User: A serine sits at the start of a helix in this anti-sigmaB factor antagonist from Bacillaceae. How does a nanobody bind around it?

The target is: MFLYELAKNGQNVDVYFKGDLDIEATEAMEAMFQEIRCFHTVSFDLSAVPFVDSTGIGLLVHFIDALKEDGKQVMIFGIQPEVNEVFRIVQLEEILGVPMFCQSRGDQLE

The starting nanobody, numbered sequentially, is: QVQLQESGGGLVQAGGSLRLSCAASGNTSRIHRMGWYRQAPGKERELVASIDILLNPNYADSVKGRFTISRDNAKNTVYLQMNSLKPEDTAVYYCAAVDFYTALRSGFSPDAFNYWGQGTQVTVSS

Expert: Every structure and binding outcome here comes from computational prediction, with nothing measured. That serine, target S54, is surrounded by binder H32, D52 and L54, while CDR3 lies along the helix that follows. Each mutant is compared with the parent sequence, the best so far, and replaces it only if predicted to bind better.

User: What does L54→I in the binder's CDR2 do?

Expert: It is predicted to bind better and becomes the parent sequence. Isoleucine touches the same target residues as leucine: D53, S54, V86 and V90. Its branching may reseat the loop, since binder L55 now meets target I89 and the backbone of binder A74 hydrogen-bonds to target Q91.

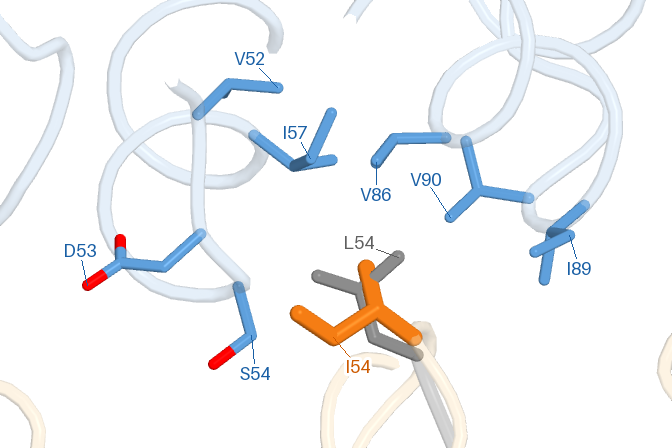
L54→I beside target D53, S54, V86 and V90, with the old side chain gray, the new one orange and the target blue. Only one of the repeated predictions is pictured each time, with dashes for its possible hydrogen bonds; the discussion ignores those that don't recur across predictions.

User: And S106→G with F108→L, in CDR3?

Expert: This mutant is predicted to bind worse. Position 106 has no lasting contact either way. F108 rests on target I23, T55 and G58, and leucine loses G58. Glycine leaves room on a helix face that a flat ring may fill better, though added flexibility from G106 could also matter.

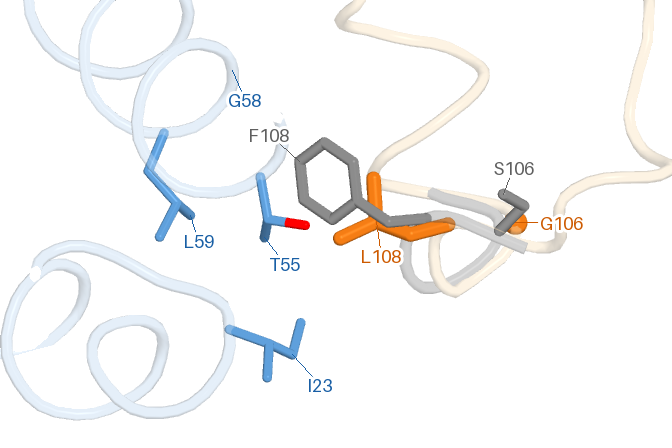
F108→L and S106→G, with target I23, T55, G58 and L59.

User: What about R30→D in CDR1, with Y101→H and F108→E?

Expert: Predicted binding is much worse, and no reliable complex emerges. In the parent sequence, R30 forms a salt bridge with target D65 and a hydrogen bond to the I95 backbone, and Y101 leans on target H62. Aspartate would probably repel D65, while glutamate brings charge to F108's largely nonpolar patch.

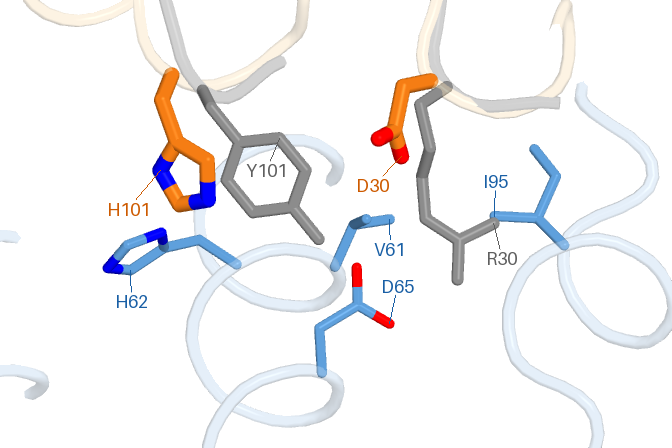
R30→D and Y101→H overlaid on the parent's pose, near target V61, H62, D65 and I95.

User: How do H32→L in CDR1 and L104→F in CDR3 fare together?

Expert: The pair is predicted to bind better, and both mutations carry forward. L32 touches target S54, as histidine does. Where L104 reaches only target H62, phenylalanine spreads across L59, H62 and F63. That broader hydrophobic contact plausibly explains the gain, though neither mutation is tested alone. Binder R30 loses target V61, and A74 loses its bond to Q91.

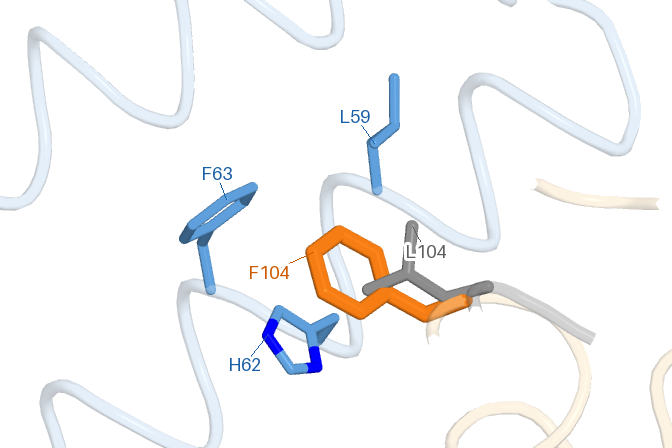
L104→F beside target L59, H62 and F63.

User: What happens with I53→P in CDR2?

Expert: The mutant is predicted to bind far worse. Proline keeps isoleucine's contact with target V90 and adds S54, so the contacts don't explain the drop. Its rigid backbone may suit this version of the loops poorly.

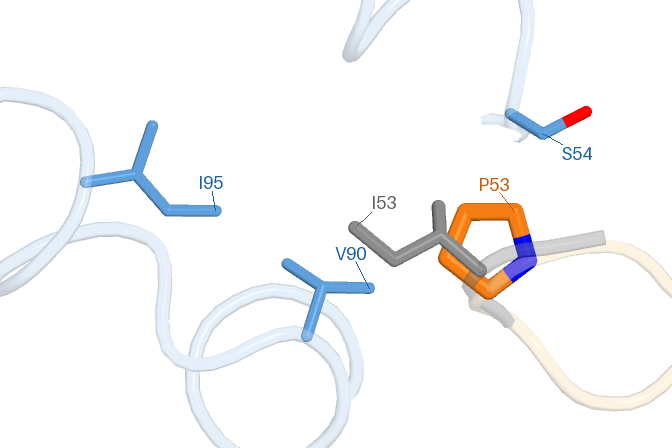
I53→P near target S54, V90 and I95.

User: Take F100→Y, F104→L and F108→V, all in CDR3.

Expert: Much worse binding is predicted, with no dependable placement on the target. The parent's F100 covers target I57, G58 and V61, where tyrosine's hydroxyl may lack a partner. The other mutations shrink the side chains flanking target L59. Their separate effects are unknown.

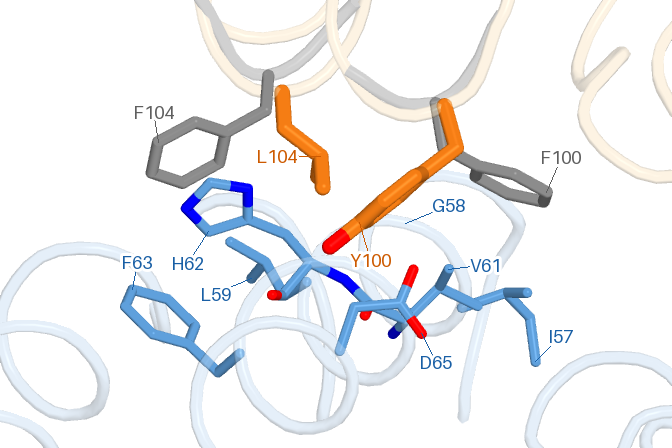
F100→Y and F104→L overlaid on the parent's pose, along target I57, G58, L59, V61, H62 and F63.

User: And R30→Q with F108→W?

Expert: Together they are predicted to bind far worse. Neutral glutamine only grazes target V61 and D65, giving up the salt bridge and the bond to I95. Tryptophan retains target I23, T55 and L59 but loses G58, so a larger ring need not fit better. Either loss could be responsible.

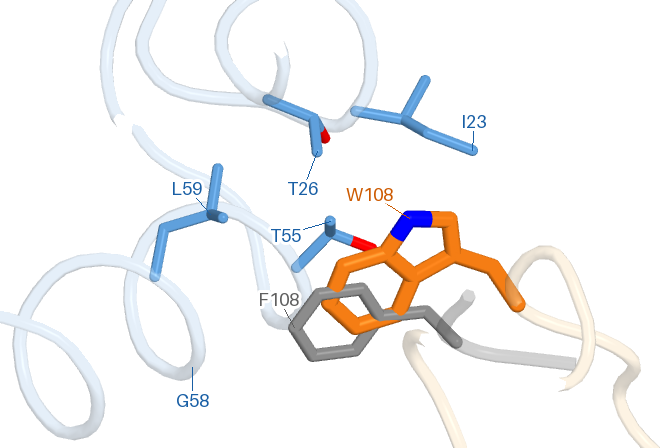
F108→W among target I23, T55, G58 and L59.

User: What comes of F104→L with F108→L?

Expert: The prediction is much worse binding. L104 loses target F63, and L108 loses G58 and L59. Binder Y101 picks up target H62, apparently without compensating. Leucine is hydrophobic too, so the rings' size and flatness probably matter.

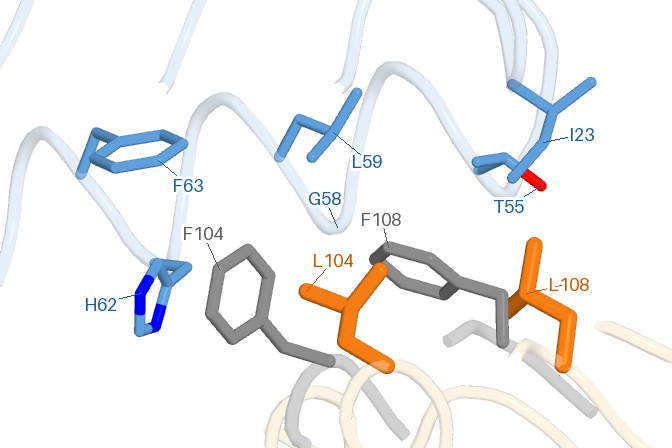
F104→L and F108→L, with target I23, T55, G58, L59, H62 and F63.

User: How about R30→W, I53→Y and F100→S?

Expert: This combination is predicted to bind far worse, and its position on the target is uncertain. Tryptophan cannot form R30's salt bridge to target D65, tyrosine may crowd target V90, and serine is probably too small to replace F100 over target I57, G58 and V61.

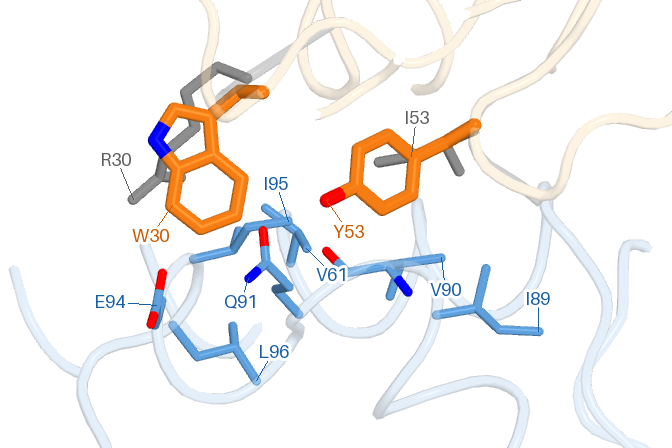
R30→W and I53→Y overlaid on the parent's pose, near target V61, V90 and I95.

User: What does F108→K do alone?

Expert: It makes predicted binding much worse, leaving no trustworthy complex. Phenylalanine covers target I23, T55, G58 and L59, none of which offers lysine an opposite charge. This single mutation suggests that the patch needs nonpolar cover.

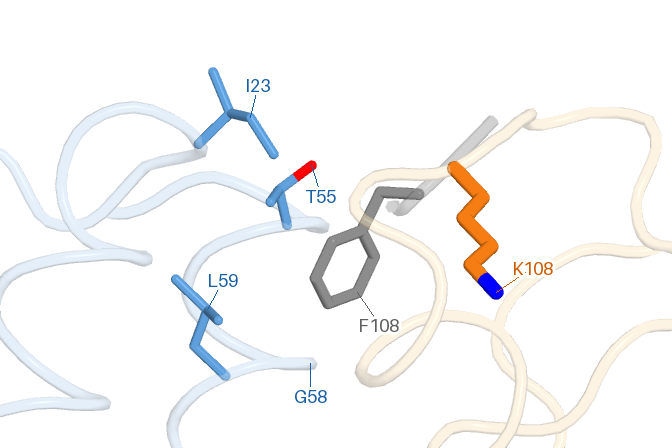
F108→K overlaid on the parent's pose, by target I23, T55, G58 and L59.

User: Consider L32→Y, D52→R and F100→W.

Expert: The mutant is predicted to bind far worse and has no well-defined docking position. L32 and D52 both touch target S54, with D52 hydrogen-bonding to it, and F100 lies on the same helix. Every replacement is bulkier and one reverses a charge, so crowding or the loss of that bond may be at fault.

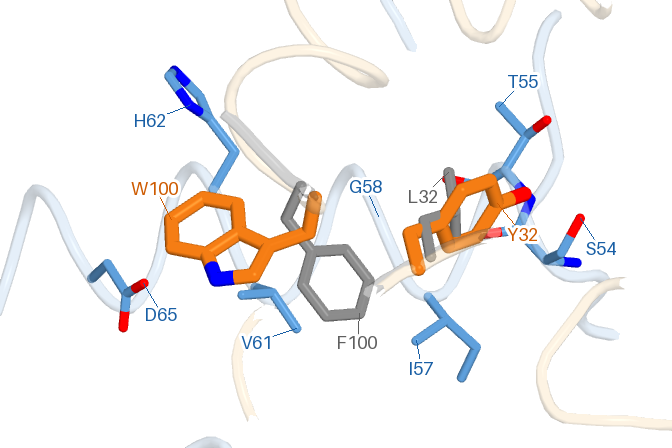
F100→W and L32→Y overlaid on the parent's pose, around target S54, I57, G58 and V61.

User: What about S29→V, L32→H and I53→P?

Expert: These are predicted to bind better, and all enter the parent sequence. V29, like serine, just brushes target I95. The restored H32 hydrogen-bonds to the backbone of target S54, which leucine's side chain cannot do, and P53 trades target V90 for S54. Binder A74 regains its bond to target Q91 and F100 reaches I95, while F108 leaves I23. Since I53→P alone is unfavorable, proline's effect seems to depend on its neighbors, perhaps H32.

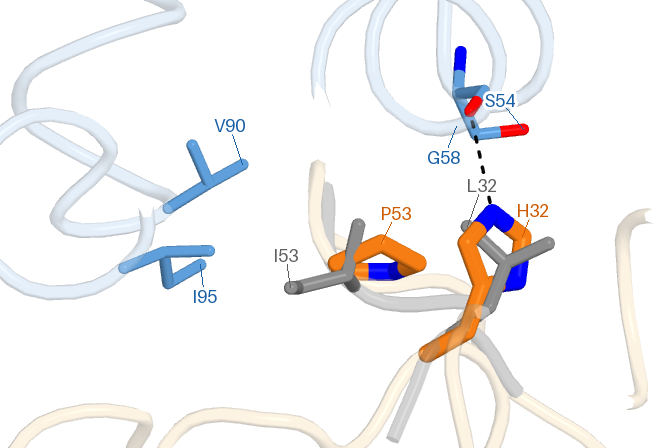
I53→P and L32→H near target S54, G58, V90 and I95.

User: And H32→K with L55→G?

Expert: Predicted binding becomes far worse, with no convincing arrangement of the complex. Flexible, charged lysine may not reproduce H32's fit and hydrogen bond at target S54. Glycine removes the side chain that meets target I89 and could loosen CDR2.

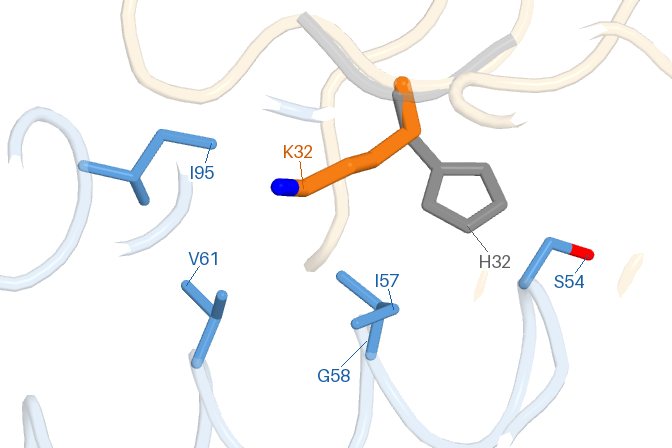
H32→K overlaid on the parent's pose, near target S54, I57 and G58.

User: How does F100→S with G107→L turn out?

Expert: It is predicted to bind much worse, and the nanobody cannot be placed reliably. Serine would uncover target I57, G58, V61 and I95. G107 only skims target I23, but leucine there could clash or distort CDR3, so F100→S may not be the sole cause.

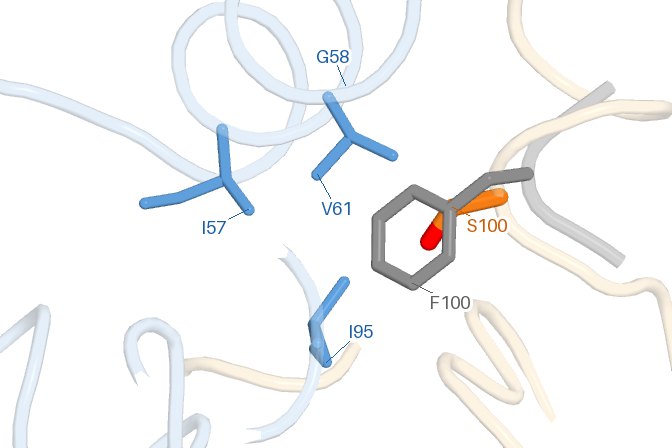
F100→S overlaid on the parent's pose, against target I57, G58, V61 and I95.

User: What about M34→F in CDR1 and R105→E in CDR3?

Expert: Better binding is predicted, so both join the parent sequence. Neither residue at 34 has a steady target contact, nor does R105, and E105 only grazes target H62. These contacts hardly explain the gain. Internal packing or a better charge match with this acidic target, or with H62 locally, is only a possibility.

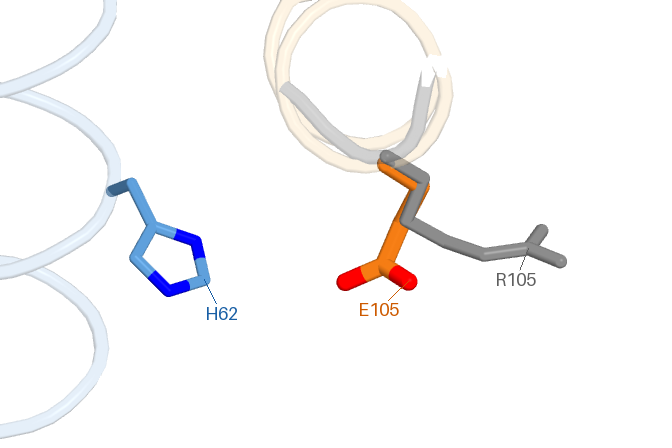
R105→E near target H62.

User: What do F104→L and F108→L do in this parent sequence?

Expert: They are again predicted to bind far worse, this time without a reliable complex. F104 covers target L59, H62 and F63, and F108 covers T55, G58 and L59. The intervening mutations apparently do not make the pair of rings dispensable.

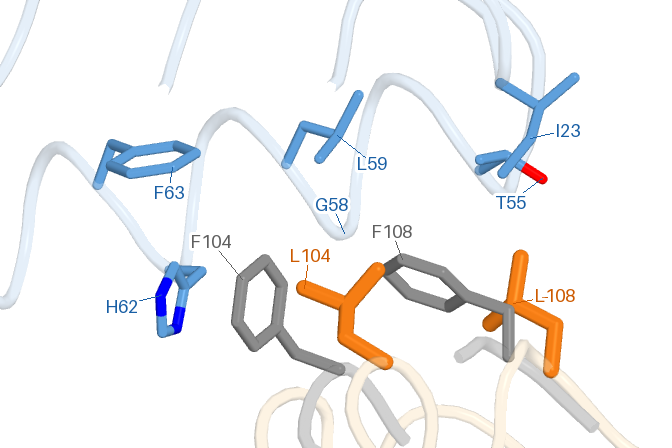
F104→L and F108→L overlaid on the parent's pose, with target T55, G58, L59, H62 and F63.

User: Which design comes out best?

Expert: The one carrying S29→V, M34→F, I53→P, L54→I, L104→F and R105→E. It is predicted to bind far better than the start, with a confidently modelled interface.

Its sequence is: QVQLQESGGGLVQAGGSLRLSCAASGNTVRIHRFGWYRQAPGKERELVASIDPILNPNYADSVKGRFTISRDNAKNTVYLQMNSLKPEDTAVYYCAAVDFYTAFESGFSPDAFNYWGQGTQVTVSS

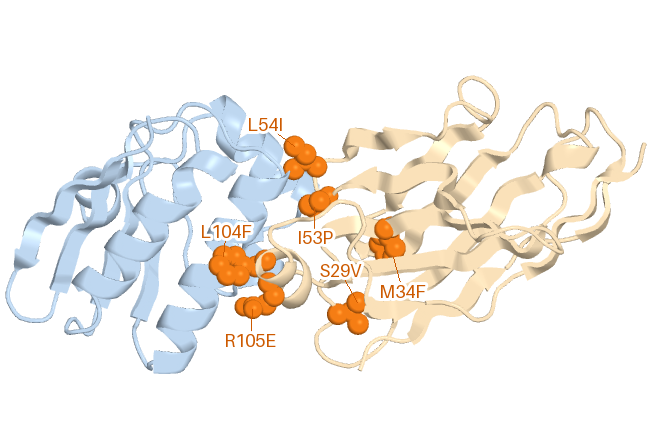
The final complex, with the target pale blue, the binder pale orange and side chains that differ from the start as orange spheres.

User: So what does this target want from a binder?

Expert: The predictions favor phenylalanines at binder 100, 104 and 108, covering the target helix from T55 to F63. Around target S54, they favor hydrogen-bonding H32 and D52, with P53 helpful or tolerated only alongside V29 and H32. Hydrophobic I54 and L55 meet target V86, V90 and I89. At the edges, binder R30 pairs with target D65, and framework N73 and A74 hydrogen-bond to the target's I89 backbone and Q91.

The predictions disfavor charge at 108, replacing the phenylalanines with smaller or larger side chains, losing R30's positive charge, and adding bulk around target S54. Apart from lysine at 108, those warnings rest on combined mutations, so the cost of each alone remains uncertain.